Target sequence: MSENVNNTSATSPGGEVPVDRLKHALAAQLEYYFSRENLANDAYLVSQMDGDQYVPIWTVANFNQIKKLTTDIKLITEVLKESPNVDDEEMRVRPSHKRCIVILREIDGSTPVDEVRAIFADESLPKILSCEFAHNNVWYITFESDDDAQRAYHYVRDNVKEYKVRLD

Starting binder sequence: MKEDDKFTLKEKPGYIQAEDEDGPLLRLYKKGNKLFLKMPVFEKPMKSLEDFIEYMRKVQKDKENN

The two are predicted to dock like this:
């Protein structure tokens, strides 16, 4: 989602555009493209991925929202290498294969989805992207990032003892 | 095809390939009497060529909005 972000961070008043501000804006846009939310909706980006989910960095560099920020492919590559949300290799980039799924076991498949979602309803927890019954009383709970999934996993494991939970 | 379509369809042995000015985009494969959109990550059954064309319109829209 490319949205106007109200950035209240001060920039240097020195008259030159700080590279750090540009890198921050670039990182936010690149992380949006490779977010699970965008990947669920962006048929073009998905169409450009190979079998290992890699897309050429120059493909991403040609996106209009990226070109508005920079045409410097070296800078784009540098930002991608520093991002925890992507993997890069040989001028290609993909979403990180980090664990973003919490697995709940021993929950009957007839259970209302809202009841399963309620396990993660605590205000301190990240929002769920999806909650799906798989099979054999196993449910997959998908989060935006590995960090979110790890936080949710530890919460349920430590505070909700009635369920078997695993991080996938 | 509609006037706003910026992609074209090319018939190849065993599949139809959608392309735009930047090159190949996606392929529609035929296996027996069934049609499949083959993505690098998954396969998606297609009911018809018309469904594939509509999917390509979404691909075009997403490309333009990126």
């Amino acid at each position: 989602m490319s949205e106007n972000v109200n950035n209240t961070s001060a920039t240097s008043p020195g008259g030159e555009v700080p590279v750090d501000r540009l890198k921050h804006a670039l990182a936010a846009q690149l992380e949006y493209y490779f977010s699970r939310e965008n990947l669920a909706n962006d048929a073009y980006l998905v169409s450009q991925m190979d079998g290992d989910q890699y897309v050429p960095i120059w493909t991403v560099a040609n996106f209009n929202q990226i070109k508005k920020l920079t045409t410097d492919i070296k800078l784009i590559t540098e930002v991608l290498k520093e991002s925890p949300n992507v993997d890069d290799e040989e001028m290609r980039v993909r979403p990180s294969h980090k664990r973003c799924i919490v697995i709940l076991r021993e929950i009957d498949g007839s259970t209302p989805v809202d009841e399963v979602r309620a396990i993660f309803a605590d205000e301190s927890l990240p929002k769920i992207l999806s909650c799906e019954f798989a099979h054999n009383n196993v449910w997959y709970i998908t989060f935006e990032s590995d960090d979110d999934a790890q936080r949710a996993y530890h919460y349920v494991r430590d505070n909700v003892k009635e369920y078997k939970v695993r991080l996938d | 095809m509609k006037e706003d379509d910026k992609f074209t369809l090319k018939e190849k042995p065993g599949y139809i390939q959608a392309e735009d000015e930047d090159g190949p985009l996606l392929r529609l494969y035929k296996k027996g009497n069934k049609l499949f959109l083959k993505m690098p990550v998954f396969e998606k059954p297609m009911k018809s060529l018309e469904d594939f064309i509509e999917y390509m319109r979404k691909v075009q829209k997403d490309k333009e909005n990126n």

The target is an HTH La-type RNA-binding domain-containing protein from Pancrustacea, and the binder is a 66-residue minibinder. The site centres on the target's helical residues Ala43, Tyr44, Val46 and Ser47. To one side lies the target loop from Met49 to Gln53, and to the other lie target Asp42, Tyr33, Phe63, Asn64 and Gln65. The binder meets this surface with its third and fourth strands, a loop around Pro40, and its helix and C-terminal tail.

Every structure and every shift in binding described here is a computed prediction, not a measurement. Each step makes two changes to the reference, which is the best design so far and initially the starting binder. Target residues are labelled as such, and all others belong to the binder.

## Step 1: Leu25 and Lys58

L25S + K58M is predicted to weaken binding. In the reference, Leu25 on the third strand packs against target Tyr44, while Lys58 in the helix rests on target Ala43 and hydrogen-bonds to the backbone of target Asn41. Serine offers an aromatic ring little nonpolar surface, and methionine lacks lysine's donor group. Either could matter, but the variant has no reliable bound model to inspect.

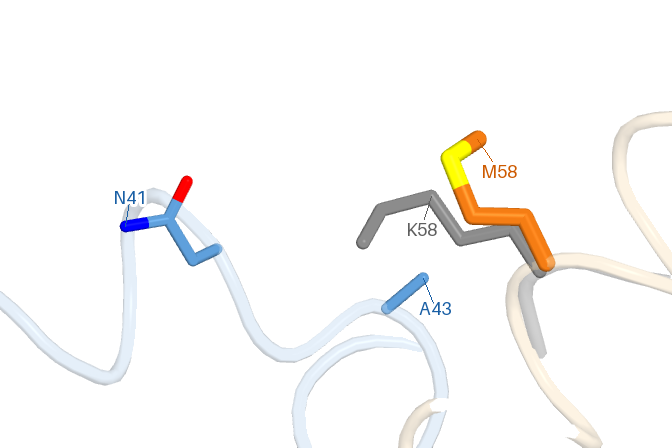
K58M overlaid on the reference pose near target Asn41 and Ala43, with the old side chain gray, the new one orange and target residues blue. These views use one predicted model apiece and draw its polar contacts as dashes; only those that persist from model to model count as bonds in the text.

## Step 2: Leu25 and Val41

With L25V + V41I, predicted binding weakens. Valine keeps position 25 hydrophobic but may be too short to reach target Tyr44. Isoleucine enlarges a loop residue that only grazes target Gln53. The variant's placement is uncertain, so these effects cannot be separated.

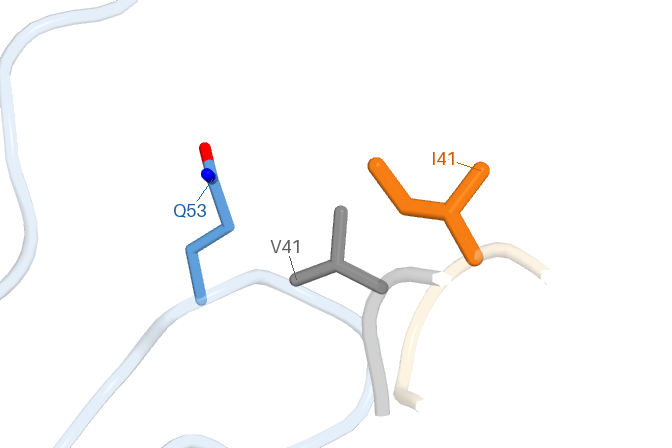
V41I overlaid on the reference pose beside target Gln53.

## Step 3: Lys58 and Lys63

K58W + K63F is also expected to weaken binding. Both helix lysines touch the target in the reference, Lys58 at target Asn41 and Ala43, and Lys63 along target Tyr44. Rigid rings may fit poorly where flexible chains lay, and two positive charges disappear near an acidic part of the target. No dependable pose emerges to test either idea.

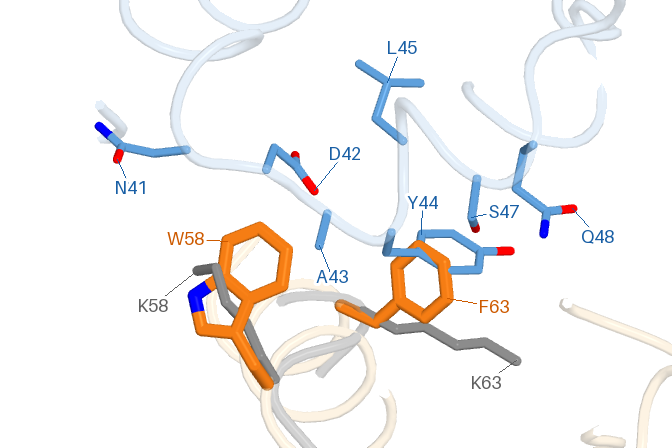
K58W + K63F overlaid on the reference pose, with target Asn41, Ala43 and Tyr44.

## Step 4: Pro40 and Glu64

The pair P40L + E64K is predicted to weaken binding. Pro40 normally sits against target Met49 and Asp50, and its ring may hold the binder's loop in a shape that leucine would not. Glu64 bonds to target Asn64 through its backbone, which lysine could also do, though with the opposite charge. The new contacts cannot be modelled with confidence.

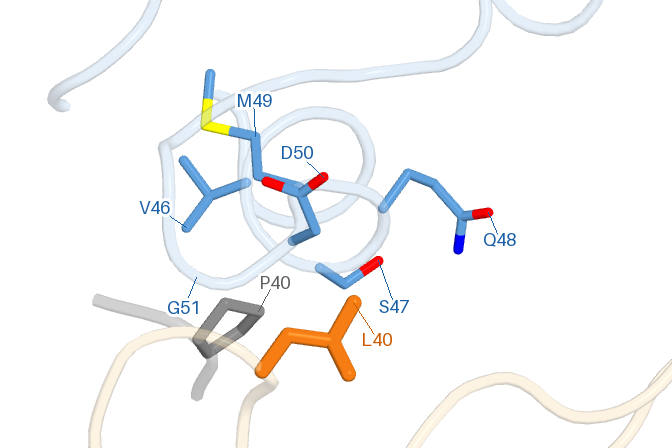
P40L beside target Met49, Asp50 and Gly51.

## Step 5: Leu25 and Asn66

L25S + N66S weakens predicted binding and leaves the pose unsettled. The terminal Asn66 is well connected in the reference: it packs against target Tyr33 and Phe63, hydrogen-bonds to target Asp42, and uses its backbone to bond with target Tyr33, Asn64 and Gln65. Serine may be too small to fill this niche. However, L25S again trims the side chain facing target Tyr44, which could be enough by itself.

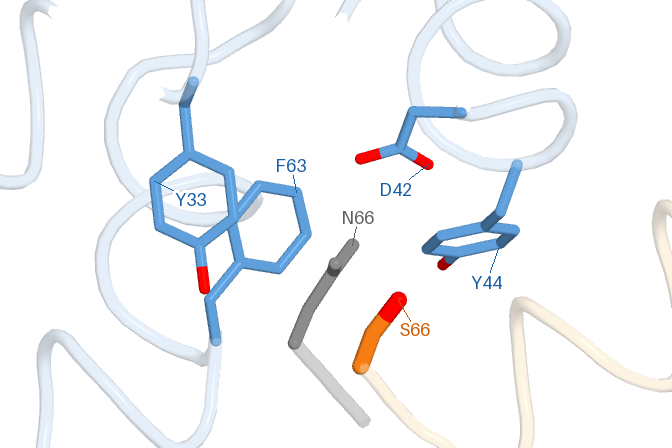
N66S among target Tyr33, Asp42 and Phe63.

## Step 6: Met46 and Asp62

M46I + D62Q is predicted to strengthen binding greatly, and it becomes the reference. Asp62 in the helix holds a negative charge close to target Asp42. Neutral Gln62 still packs against that residue and now reaches target Tyr44 too, although the hydrogen bond to the backbone of target Ala43 is gone.

Elsewhere, Val41 settles against target Gln53, Leu26 eases away from target Ser47, and Lys58 loses its bond to target Asn41. Relief of charge repulsion is the likeliest explanation, since loop position 46 has no steady target contact before or after. An indirect contribution from Ile46 remains possible.

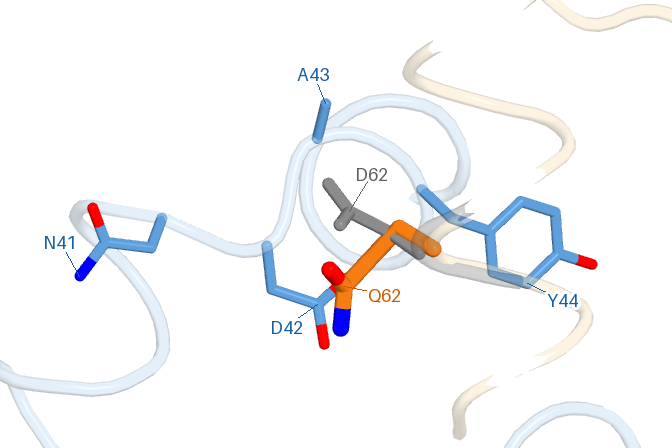
D62Q with target Asp42, Ala43 and Tyr44.

## Step 7: Val59 and Lys63

V59L + K63A is expected to weaken binding sharply. In the reference, Val59 nestles against target Ala43 and Tyr44, and Lys63, one helical turn later, also lies on that tyrosine. Leucine may crowd the first position while alanine leaves a gap at the second. This is inference from the reference alone, as the variant finds no convincing placement.

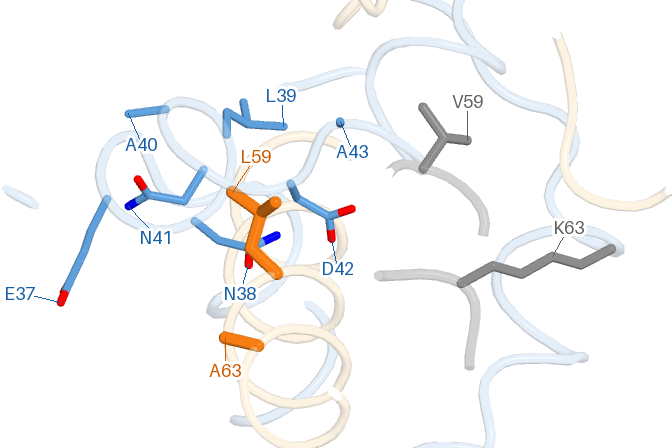
V59L + K63A overlaid on the reference pose near target Asn41, Asp42 and Ala43.

## Step 8: Phe42 and Lys63

For F42I + K63I, the prediction is much weaker binding. Phe42, on the fifth strand, packs against target Val46 in the reference, and isoleucine has less reach. At position 63, a short branched chain may follow target Tyr44 less well than lysine does. The bound arrangement is too uncertain to show which matters more.

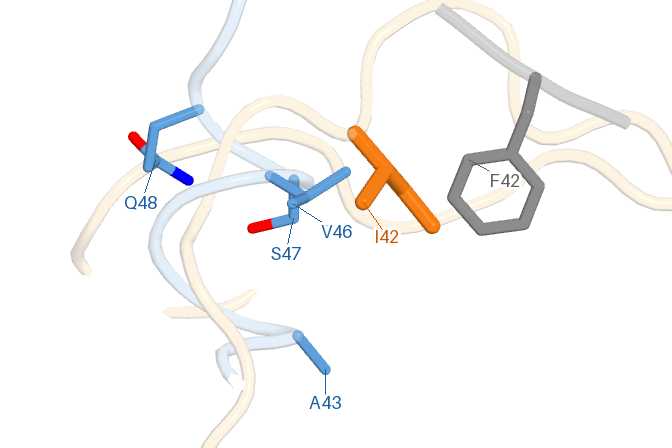
F42I overlaid on the reference pose near target Val46 and Ser47.

## Step 9: Pro24 and Pro40

P24V + P40D greatly weakens predicted binding, with no trustworthy pose. Pro24 only brushes target Gln48, whereas Pro40 rests on target Asp50. An aspartate at position 40 would put like charges together, much like the pairing removed in step 6. Losing both prolines could also loosen the loops that present the binding surface.

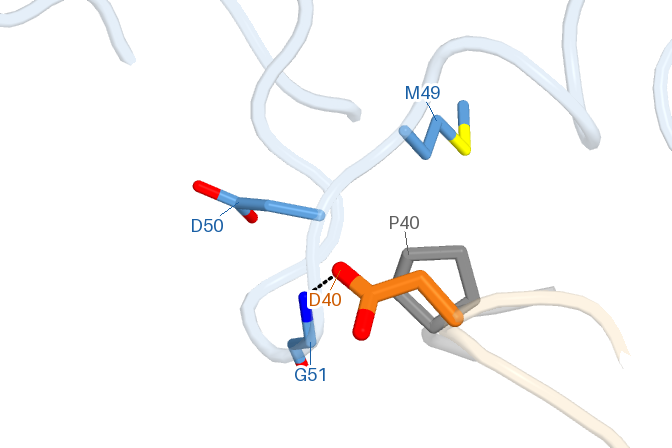
P40D next to target Met49, Asp50 and Gly51.

## Step 10: Leu26 and Asn66

L26R + N66M is predicted to weaken binding severely. Leu26 on the third strand has only a faint contact with target Ser47, but a long charged arginine might disturb the binder's own packing. Methionine cannot replace the hydrogen bond from Asn66's amide to target Asp42. Without a credible model of the complex, both explanations stay tentative.

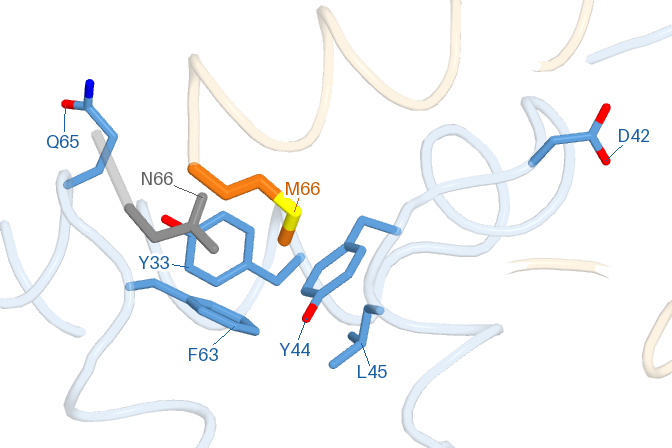
N66M with target Tyr33, Asp42, Phe63 and Gln65.

## Step 11: Leu26 and Asn66 again

L26F + N66Q likewise weakens predicted binding by a wide margin and yields no firm pose. These changes are more conservative: position 26 stays hydrophobic and position 66 keeps an amide. Glutamine's extra carbon may misalign that amide with target Asp42, or phenylalanine may be too bulky beside target Ser47.

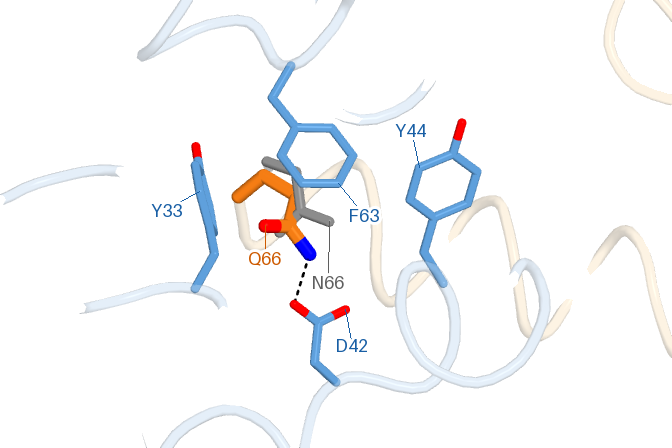
N66Q with target Tyr33, Asp42 and Phe63.

## Step 12: Leu26 and Val59

L26N + V59N is expected to weaken binding. Asn26 now packs on target Ser47. Asn59 keeps valine's contacts with target Ala43 and Tyr44 and adds hydrogen bonds to target Ser47 and the backbone of target Ala43.

Pro40 also reaches target Val46, but Met39 and Phe42 leave it, and Met39 loses target Ser47 too. Buried polar groups must give up bonds to water, so the new hydrogen bonds may not repay the lost hydrophobic packing.

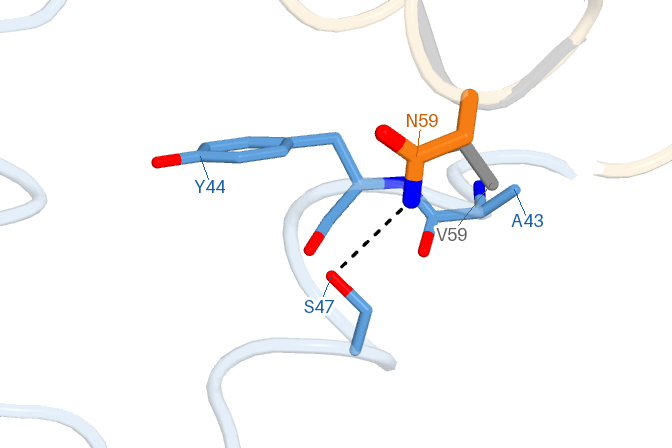
V59N with target Ala43, Tyr44 and Ser47, the old binder overlaid on the new pose.

## Step 13: Val41 and Asp51

V41N + D51E is predicted to strengthen binding, and both changes carry forward into the reference. Val41 packs against target Gly51 and Gln53, whereas Asn41 touches them only lightly. Helix position 51 has no steady target contact in either form.

Leu26 regains target Ser47 and Pro40 moves from target Asp50 to Val46, while Met39 loses target Ser47 and Phe42 loses target Val46. These contacts do not clearly explain the gain. Asparagine may suit the polar target loop, and glutamate generally favors a helix more than aspartate does.

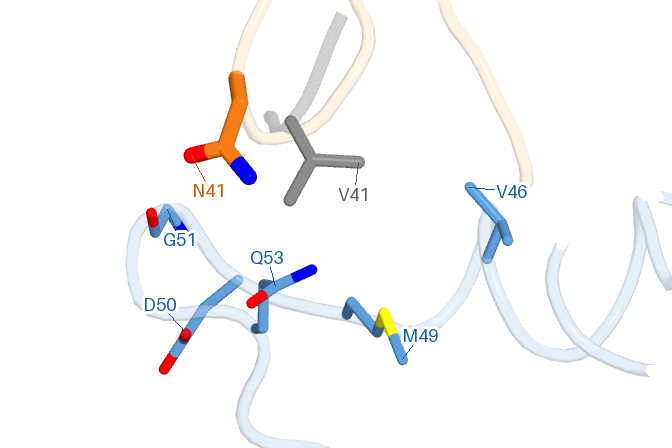
V41N beside target Asp50, Gly51 and Gln53.

## Step 14: Leu25 and Gln60

L25M + Q60M strengthens predicted binding and becomes the reference. Met25 packs against target Tyr44, as leucine did, and Met60 in the helix has no steady target contact, like the glutamine it replaces.

The backbone of neighboring Pro24 gains a hydrogen bond to target Gln48, and Met39 returns to target Ser47. Pro40 swaps target Val46 and Met49 for Asp50, and Leu26 lets go of target Ser47. A long, flexible methionine may cover the tyrosine better than serine or valine could while letting the strand settle, though Met60 may share the credit.

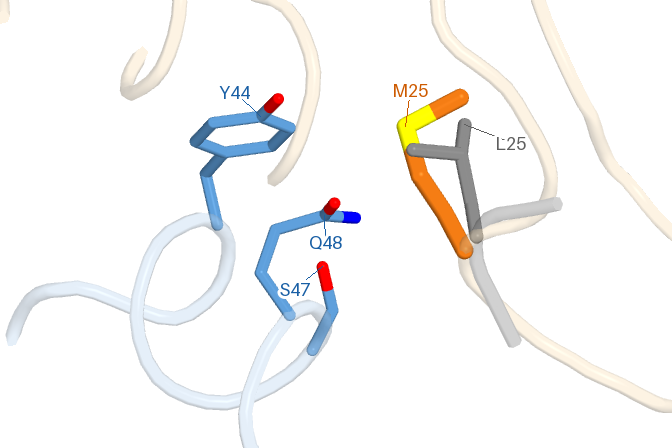
L25M with target Tyr44, Ser47 and Gln48.

## Step 15: Lys63 and Glu64

K63R + E64Q is predicted to weaken binding substantially. Arg63 still lies against target Tyr44, and the backbone of Gln64 still bonds to target Asn64. The only evident loss is the more distant bond from Pro24 to target Gln48. That may signal a shift of the whole binder, but the contacts do not account for so large a drop.

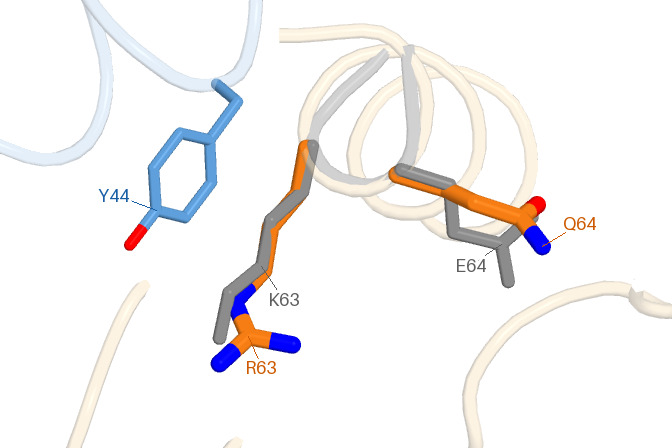
K63R + E64Q near target Tyr44.

## Step 16: Gln62 and Asn65

With Q62Y + N65F, expected binding weakens drastically and the pose becomes unreliable. Gln62 fits against target Asp42 and Tyr44 in the reference, while Asn65 at the helix end just skims target Gln65. Tyrosine is neutral like glutamine but may be too large for this space, and phenylalanine puts a hydrophobic ring beside a polar partner.

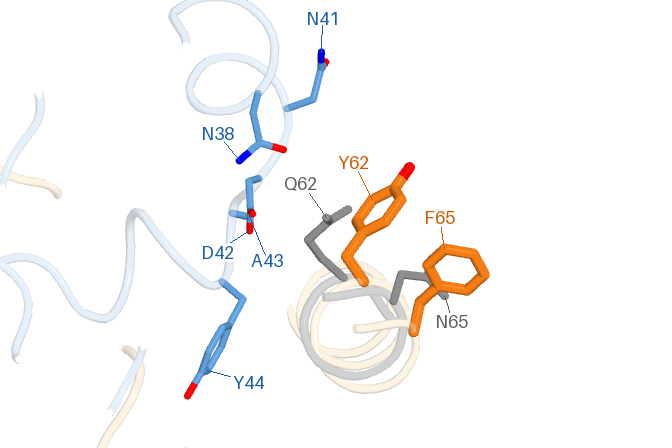
Q62Y + N65F overlaid on the reference pose, with target Asn41, Asp42 and Tyr44.

## Step 17: Asn41 and Val59

N41G + V59L is predicted to weaken binding greatly. In the current reference, Asn41 packs on target Gly51 and hydrogen-bonds to the backbone of target Asp50. Glycine loses that bond and keeps only a slight touch.

Leu59 stays on target Ala43 but trades target Tyr44 for Ser47. Tyr55 also loses target Ala43, Met39 loses target Val46, and Pro24 no longer bonds to target Gln48. The larger leucine may push the surfaces out of register, as suspected in step 7, though neither step tests it alone.

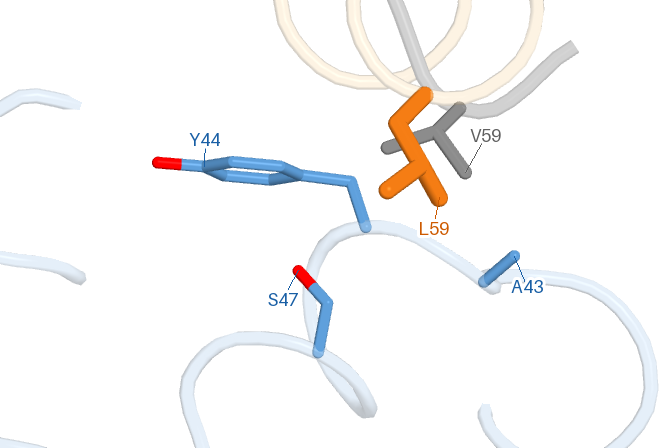
V59L with target Ala43, Tyr44 and Ser47.

## What the target favors

The best design is the step 14 variant, carrying L25M + V41N + M46I + D51E + Q60M + D62Q. It has a confidently modelled interface and is predicted to bind far more strongly than the starting binder.

Final binder sequence: MKEDDKFTLKEKPGYIQAEDEDGPMLRLYKKGNKLFLKMPNFEKPIKSLEEFIEYMRKVMKQKENN

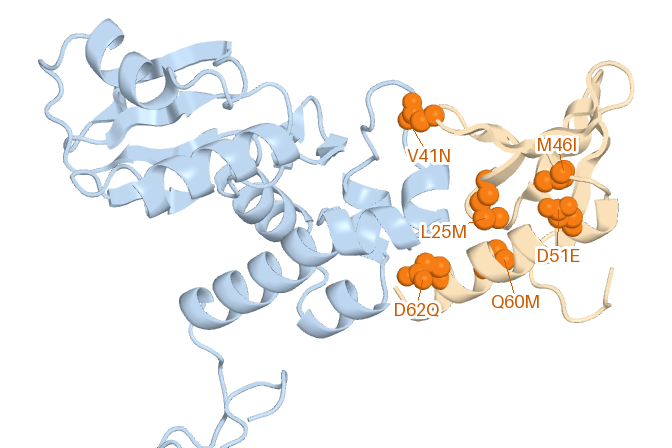
The final complex, with the target pale blue, the binder pale orange and side chains that differ from the start as orange spheres.

Because changes always come in pairs, each single-position preference is an inference. The predictions favor close packing around target Ala43 and Tyr44: a long hydrophobic Met25, a compact Val59, the ring of Tyr55 and the flexible chain of Lys63. Beside target Asp42, they favor a neutral, moderately sized Gln62.

Further along, Met39 covers target Val46 and Ser47, Pro40 rests on target Asp50, and the amide of Asn41 bonds to that residue's backbone. The backbones of Pro24 and Glu64 bond to target Gln48 and Asn64, respectively. Asn66 anchors the tail among target Tyr33, Asp42, Phe63, Asn64 and Gln65.

The predictions argue against negative charges facing target Asp42 or Asp50, short side chains at position 25, and added aromatic bulk along the helix face. They also discourage replacing Pro40, Val59, Lys63 or Asn66, and trading hydrophobic packing for extra hydrogen bonds at the centre of the interface.